# Antibody substitutions against a Bacillaceae helix-turn-helix protein

Target protein: MRQKEKSNQFAIFLYNARLERGWSLREAGMRTGLEPSYINRLERGKRINPSVSTIQSLAVAFQVEMIDLAELVLQTLEKEKNNH

Starting antibody Fv: VH: DVQLQESGPGLVKPSQSLSLTCSVTGYSITSKYYWSWIRQFPGNKLEWMGYINSDGSTVFNPSLKSRFSITRDTSKNQFFLKLNSVTTEDTATYYCTRDKGPSYAFAFWGQGTSVTVSS VL: DIQLTQTTSSLSASLGDRVTISCRASQDFPFIFNWYQQKPDGTVKLLIYYIDLLASGVPSRFTASGSGRDYSLAISNLEQEDIATYFCQQKYLGLTTFGGGTKLEIK

Backbone model:
């Protein structure tokens, strides 16, 4: 159900990126410096407005450009506003 | 400005190895992004085979059997596909690509190189 | 696994027409969804990413939409250069798959 929300492409990216690397939530936590429970909430779409430093940590860990990941977060936020 | 170009043999005999090179200009393969191999079978079906990340780590299509590897030579800005023990089912046009970040869209494609596996 | 079905394998239209190419997913999950154009010479270009966002340099006469299992690419004011095969693509749970393609011909 949470994975069926198309407005949350950020969550979809995180879940796919972690699983294709074979990372557990704990391993993703170690690589990002974030709590595994927080990563789980991001992947489930329960948190959609991470801080700039959080986006940077994720971008480094998943080896994507910071600006590309930030754009994805902004797209997710804009779609949530439009779906009140 | 980023350009990708595939090269390799057009004809390979069954049971031999297929080796393909992707030469990249305009962007360093060690900087960012995922660098993928995609093949297109006769009849148009496209199949993503896997990628090599800018850090050299690899991810392979989980539905494919492990008969291939993806490697790179960072000094030449090239990455490679090696497919062992080929059969006629490996006859395809092979493309190398670079992604568009977290969208997993393949934004840049080489021209494609045709490979026939035949006696 | 999510399979993508483009039920129309070939489509014929006239210059200036509007056409719609359909792609249906086997499952109703949130997944990443993109469209590509392959010219007759084998050249492939990204057209659409994230369901409905235009890739750089793609004319605005290309549009896309979709939700659930049903996705479409629309081309308005068809031009000769639009002769191509069009592919949908998804990514979910480590697996990238493509639709079978829809060949567009101009009569």
């Amino acid at each position: 159900m949470r994975q069926k929300e198309k407005s949350n492409q950020f969550a979809i990216f995180l879940y796919n990126a972690r699983l294709e690397r074979g990372w557990s939530l704990r391993e993703a936590g170690m690589r990002t410096g974030l709590e595994p429970s927080y990563i789980n909430r991001l992947e489930r779409g329960k948190r959609i407005n991470p801080s700039v430093s959080t986006i940077q940590s994720l971008a480094v860990a998943f080896q994507v450009e910071m600006i590309d990941l930030a754009e994805l977060v902004l797209q997710t936020l804009e779609k949530e506003k439009n779906n009140h | 400005d980023v350009q990708l170009q595939e090269s390799g043999p057009g004809l390979v005999k069954p049971s031999q190895s297929l080796s393909l090179t992707c030469s990249v200009t305009g962007y360093s393969i060690t900087s960012k992004y995922y660098w993928s191999w995609i093949r297109q079978f006769p009849g148009n079906k496209l199949e993503w085979m896997g990628y090599i990340n800018s850090d050299g780590s690899t991810v392979f299509n989980p539905s494919l059997k492990s008969r291939f590897s993806i490697t790179r030579d960072t000094s030449k800005n090239q990455f490679f596909l090696k497919l062992n023990s080929v059969t006629t089912e490996d006859t395809a046009t092979y493309y190398c690509t670079r992604d568009k970040g977290p969208s997993y869209a393949f934004a840049f494609w080489g021209q494609g190189t045709s490979v026939t596996v035949s006696s | 696994d999510i399979q993508l079905t483009q039920t129309t394998s070939s489509l014929s239209a006239s210059l200036g027409d509007r056409v719609t190419i359909s792609c249906r997913a086997s499952q109703d999950f949130p997944f990443i969804f993109n469209w590509y154009q392959q010219k007759p010479d084998g050249t492939v270009k990204l057209l659409i990413y994230y369901i409905d966002l235009l890739a750089s340099g793609v004319p605005s006469r290309f549009t896309a939409s979709g939700s659930g299992r049903d996705y479409s690419l629309a081309i308005s004011n068809l031009e000769q250069e639009d002769i191509a095969t069009y592919f949908c693509q998804q990514k979910y749970l480590g697996l990238t798959t493509f639709g079978g393609g829809t060949k567009l011909e101009i009569k």

The site is mostly helical. Initially, the heavy chain meets target Glu20, Arg21, the Gln63–Glu65 loop and a patch around Phe13 and Leu72, while the light chain lies along Gln9 to Glu20.

Antibody residues are marked heavy or light and numbered sequentially along each chain; unmarked residues are the target's. Every structure and binding outcome here is computed, not measured. Each candidate is built from and compared with the incumbent, the best design so far.

## Light Asp28Asn and Ile51Phe

Light Asp28 has no stable target contact, and light Ile51 grazes Gln9. What effect should these substitutions have on binding?

Prediction: They are expected to diminish it, so the starting design stays. Light Phe51 packs against Ile12 and light Asn28 remains unengaged. The contacts do not explain the decline.

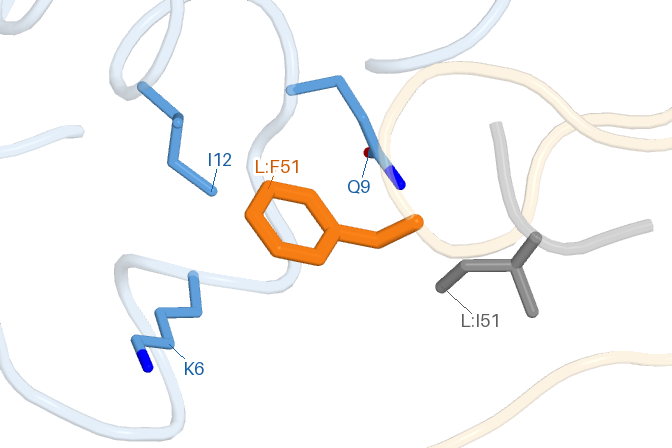
Light Ile51Phe near Lys6, Gln9 and Ile12, with the old side chain gray, the new one orange and target residues blue. Throughout, dashed lines are the polar contacts of just the one model drawn; the text goes by what most predictions agree on, which may be fewer bonds.

## Heavy Pro102Val and light Lys91Gly

Heavy Pro102 rests against Phe13, Asp68, Leu69 and Leu72; light Lys91 forms a salt bridge with Glu20. Is this pair good or bad for binding?

Prediction: Good, and it becomes the incumbent. The pose shifts, heavy Val102 adds Val64 to proline's contacts, and light Tyr50 gains Ile12 and Phe13. Better hydrophobic packing may outweigh the lost salt bridge, though neither substitution is isolated.

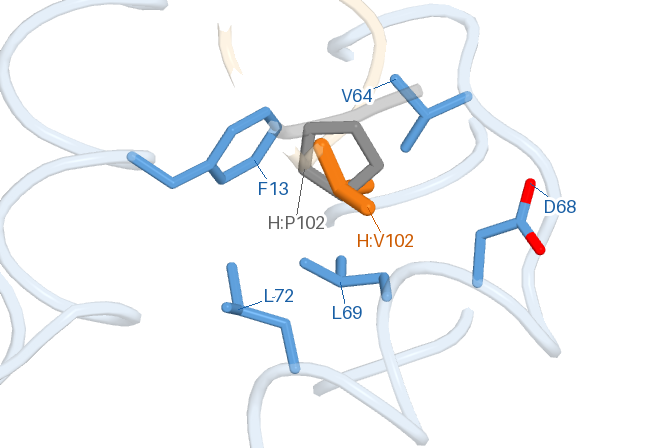
Heavy Pro102Val with Phe13, Val64, Asp68, Leu69 and Leu72.

## Light Asp28Gly and Pro30Ala

Light Asp28 is still unengaged, and light Pro30 brushes Gln3. Do these substitutions weaken or strengthen binding?

Prediction: They weaken modelled binding greatly and are dropped. Neither new residue holds a contact, and light Phe31 loses Met1. Adding glycine while removing proline may make CDR-L1 too flexible.

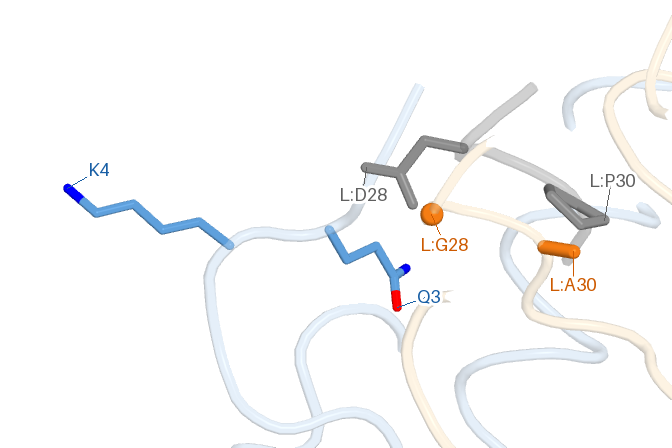
Light Asp28Gly and Pro30Ala near Gln3 and Lys4.

## Light Pro30Arg

Light Pro30 offers only its faint contact with Gln3. Could arginine here cost the antibody some grip?

Prediction: No, the computed grip tightens, making this the incumbent. In a shifted pose, light Arg30 packs on Tyr15 and hydrogen-bonds to the Glu43 backbone, while its own backbone bonds to Asn16. Arginine's reach and proline-free backbone probably make this anchoring possible, offsetting heavy Val102's loss of Val64, Asp68 and Leu69.

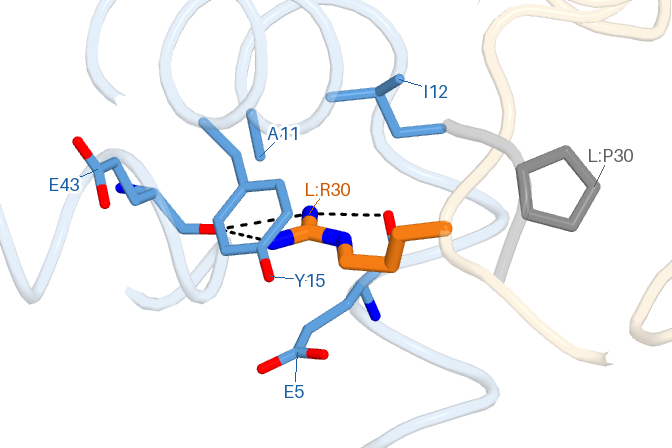
Light Pro30Arg near Ile12, Tyr15 and Glu43, with the old binder laid onto the new pose.

## Light Tyr92Leu

Light Tyr92, in CDR-L3, just reaches Tyr15 and Asn16. Which way does binding move with leucine?

Prediction: Sharply downward in the model, so tyrosine stays. Light Leu92 packs on Asn16, but light Leu93 loses its backbone hydrogen bond to Asn16 and its packing on Leu19. The aromatic ring may help position this loop.

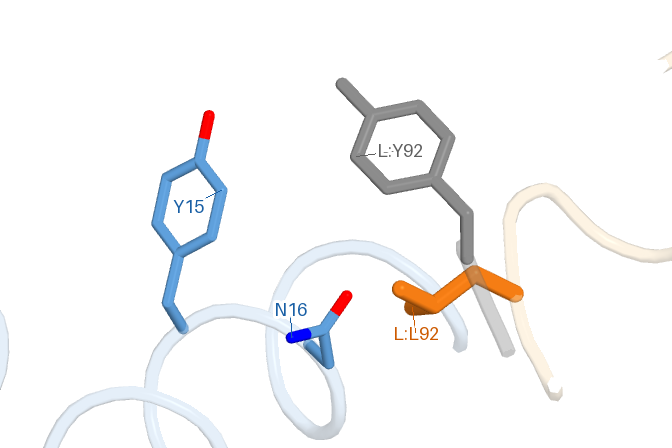
Light Tyr92Leu beside Tyr15 and Asn16.

## Light Asp28Glu and Ile32Leu

Light Asp28 now forms a salt bridge with Lys6, and light Ile32 lies against Asn16. Are these substitutions likely to hurt the interaction?

Prediction: Yes, they likely hurt it badly, and the incumbent holds. Light Leu32 keeps Asn16, but light Glu28 misses Lys6 and heavy Tyr34 loses its hydrogen bond to Arg21. Side-chain geometry seems to matter even when charge and hydrophobicity are preserved.

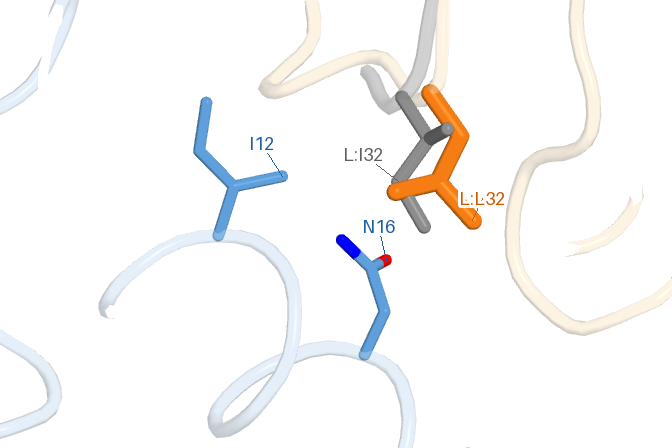
Light Ile32Leu beside Ile12 and Asn16.

## Light Arg30Ser and Tyr50Glu

Light Arg30 engages Tyr15, Asn16 and Glu43; light Tyr50 covers Gln9, Ile12, Phe13 and Leu72. What is the expected effect on binding?

Prediction: It is expected to diminish greatly, and both are discarded. No reliable pose emerges, so new contacts are unknown. Serine lacks arginine's reach, and glutamate plausibly suits a largely hydrophobic patch poorly; either could be responsible.

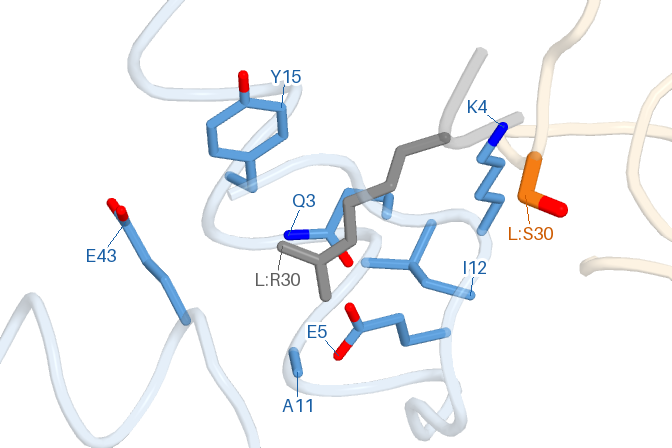
Light Arg30Ser with nearby Ile12, Tyr15 and Glu43.

## Heavy Ser31Ile and light Arg30Tyr

Heavy Ser31 skims Glu65, while light Arg30 spans Tyr15, Asn16 and Glu43. Good or bad for binding?

Prediction: Bad, so the incumbent stands. Heavy Ile31 still only skims Glu65. Light Tyr30 packs on Met1, Ile12 and Tyr15 and makes a backbone hydrogen bond to Gln3. That may not repay losing arginine's hydrogen bonds and the one from heavy Tyr104 to Glu20.

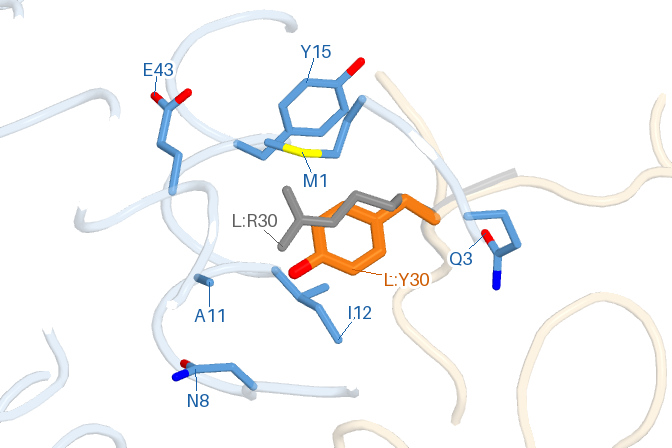
Light Arg30Tyr among Met1, Gln3, Ile12, Tyr15 and Glu43.

## Heavy Val102Ala and light Gly91Phe

Heavy Val102 sits against Phe13 and Leu72, and light Gly91 grazes Asn16. Does this pair weaken or strengthen binding?

Prediction: It weakens computed binding substantially and is set aside. Heavy Ala102 adds Asp68 and Leu69, and light Phe91 packs on Asn16. However, light Tyr50 loses Phe13, and light Asp52 loses Gln9 and Lys79. The added bulk or the smaller alanine may unseat CDR-L2.

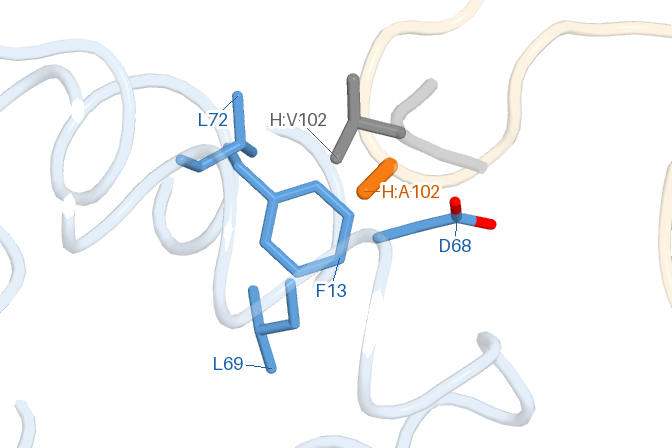
Heavy Val102Ala with Phe13, Asp68, Leu69 and Leu72.

## Light Leu93Gly

Light Leu93 packs on Leu19, and its backbone hydrogen-bonds to Asn16. Could glycine loosen the grip?

Prediction: No, the modelled grip stays about the same, and the incumbent is kept. Light Gly93 only brushes Asn16, Leu19 and Glu20, but light Tyr92 takes over packing on Leu19, which probably compensates.

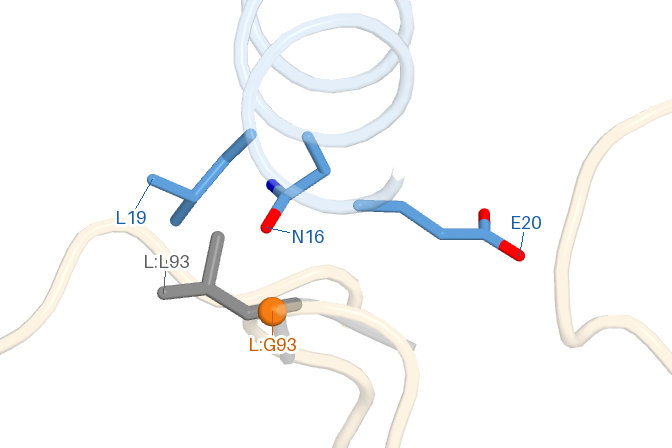
Light Leu93Gly near Asn16, Leu19 and Glu20.

## Light Ile51Ala and Leu93Gly

Light Ile51 faintly touches Lys6 and Ile12; light Leu93 holds Asn16 and Leu19. In which direction does binding move?

Prediction: Upward in the model, giving a new incumbent. Light Ala51 has no lasting contact, and light Gly93 skims Leu19 and Glu20. Light Tyr92 hydrogen-bonds to Tyr15 and packs on Leu19, and heavy Tyr34 gains Glu20, although heavy Val102 loses Phe13. Since the glycine alone is about neutral, the alanine probably contributes, perhaps by letting the interface settle closer.

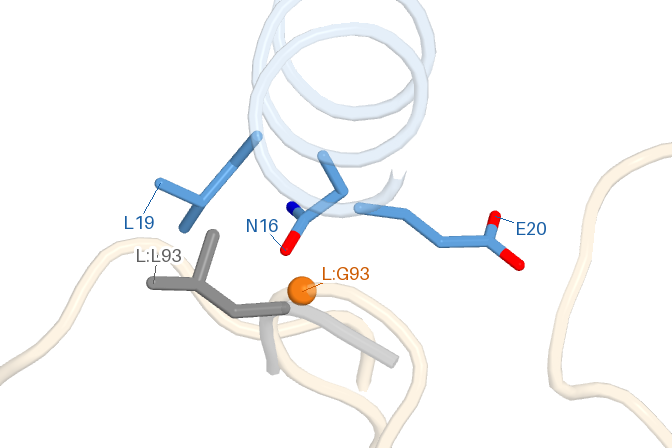
Light Leu93Gly alongside Asn16, Leu19 and Glu20.

## Heavy Asn53His and Gly101Tyr

Heavy Asn53 has no persistent contact, and heavy Gly101 brushes Val64. Is this pair likely to hurt the interaction?

Prediction: Yes, probably severely, and neither is kept. Heavy His53 only grazes Gln63, and heavy Tyr101 only grazes Phe13 and Glu71. Heavy Val102 trades Leu72 for Phe13, while light Tyr92 loses Tyr15 and Leu19. The larger side chains may disturb the fit while adding little.

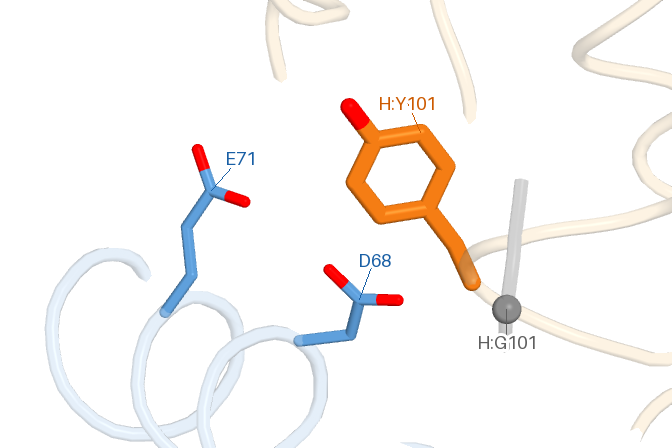
Heavy Gly101Tyr near Asp68 and Glu71.

## Heavy Tyr27Leu and light Tyr92Leu

Heavy Tyr27 hydrogen-bonds to Glu65; light Tyr92 bonds to Tyr15 and packs on Leu19. How should binding respond?

Prediction: It is expected to diminish, so both tyrosines remain. Heavy Leu27 disengages, light Leu92 lies on Asn16 and Glu20, and heavy Tyr51 loses its bond to Glu20. Leucine has no hydroxyl, and a new salt bridge from heavy Lys100 to Asp68 apparently cannot replace the missing hydrogen bonds.

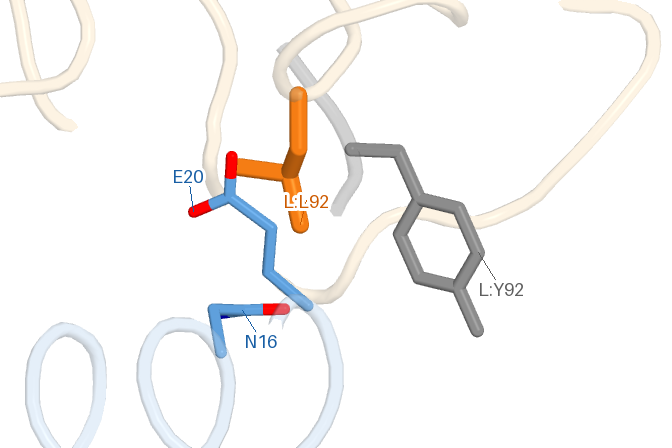
Light Tyr92Leu near Asn16 and Glu20, with the old binder laid onto the new pose.

## Light Leu53Gly and Gly94Ser

Light Leu53 rests on Gln9, and light Gly94 just reaches Glu20. Are these substitutions good or bad for binding?

Prediction: Very bad, and the incumbent stays. Light Gly53 only grazes Gln9, and light Ser94 holds no contact. Heavy Tyr34 and Tyr51 lose their Glu20 contacts, and light Arg30 its Asn16 bond. Lost packing or altered loop shape could underlie this wider disruption.

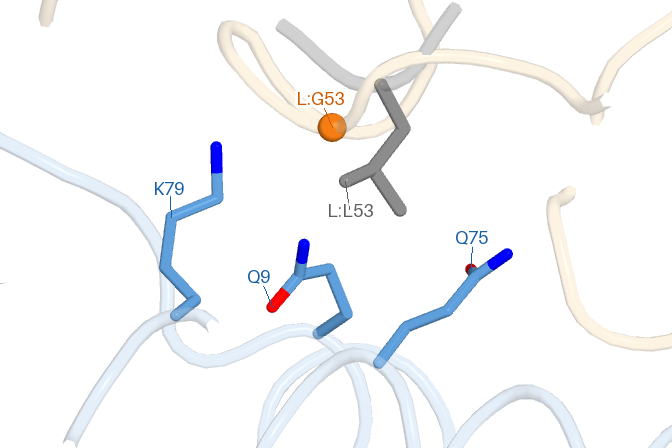
Light Leu53Gly near Gln9, Gln75 and Lys79.

## Light Arg30Lys and Leu53Glu

Light Arg30 engages Tyr15, Asn16 and Glu43, while light Leu53 packs on Gln9. Does this pair weaken or strengthen binding?

Prediction: It weakens modelled binding greatly and is dropped. Light Glu53 keeps Gln9, adding a hydrogen bond there and a salt bridge to Lys79. Light Lys30 retains only Tyr15, to which light Tyr92 no longer bonds. Positive charge alone may not replace arginine's guanidinium group, though the glutamate could share the blame.

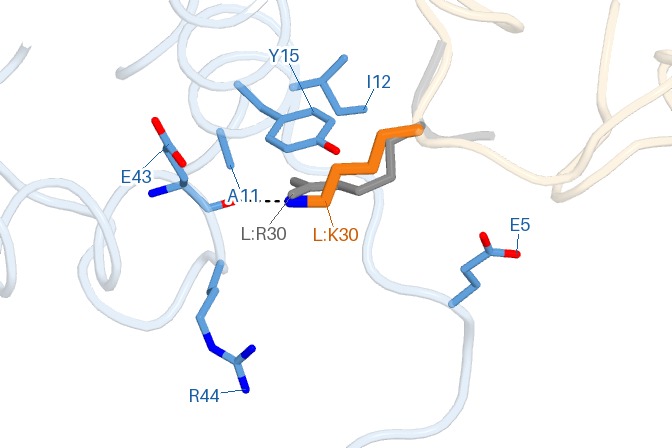
Light Arg30Lys near Tyr15, Glu43 and Arg44.

## What this target wants from a binder

The best design carries heavy Pro102Val and light Pro30Arg, Ile51Ala, Lys91Gly and Leu93Gly. It is predicted to bind far better than the start, with a confidently modelled interface.

Final antibody: VH: DVQLQESGPGLVKPSQSLSLTCSVTGYSITSKYYWSWIRQFPGNKLEWMGYINSDGSTVFNPSLKSRFSITRDTSKNQFFLKLNSVTTEDTATYYCTRDKGVSYAFAFWGQGTSVTVSS VL: DIQLTQTTSSLSASLGDRVTISCRASQDFRFIFNWYQQKPDGTVKLLIYYADLLASGVPSRFTASGSGRDYSLAISNLEQEDIATYFCQQGYGGLTTFGGGTKLEIK

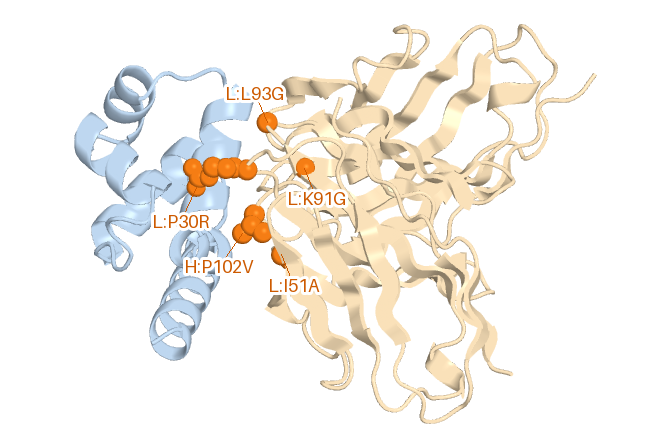
The final complex, with the target pale blue, the binder pale orange and side chains that differ from the start as orange spheres.

On the light chain, the predictions favor Arg30 reaching Tyr15, Asn16 and Glu43, aromatic Tyr50 over Ile12, Phe13 and Leu72, and Tyr92 meeting Tyr15 and Leu19. Light Ile32, Asp52 and Leu53 support these through Asn16, Lys79 and Gln9, respectively. Small residues at light 51, 91 and 93 appear to suit this arrangement.

On the heavy chain, the favored design places hydrophobic Val102 against Leu72 and tyrosines against acidic residues: heavy Tyr27 at Glu65, heavy Tyr33 at Asp68, and heavy Tyr34, Tyr51 and Tyr104 around Glu20.

The predictions argue against replacing light Arg30 or Tyr92. More tentatively, because these changes come in pairs, they disfavor bulk at light 51, light 91 or heavy 101, and glutamate at light 50. A new contact is a poor guide when established hydrogen bonds and packing disappear with it.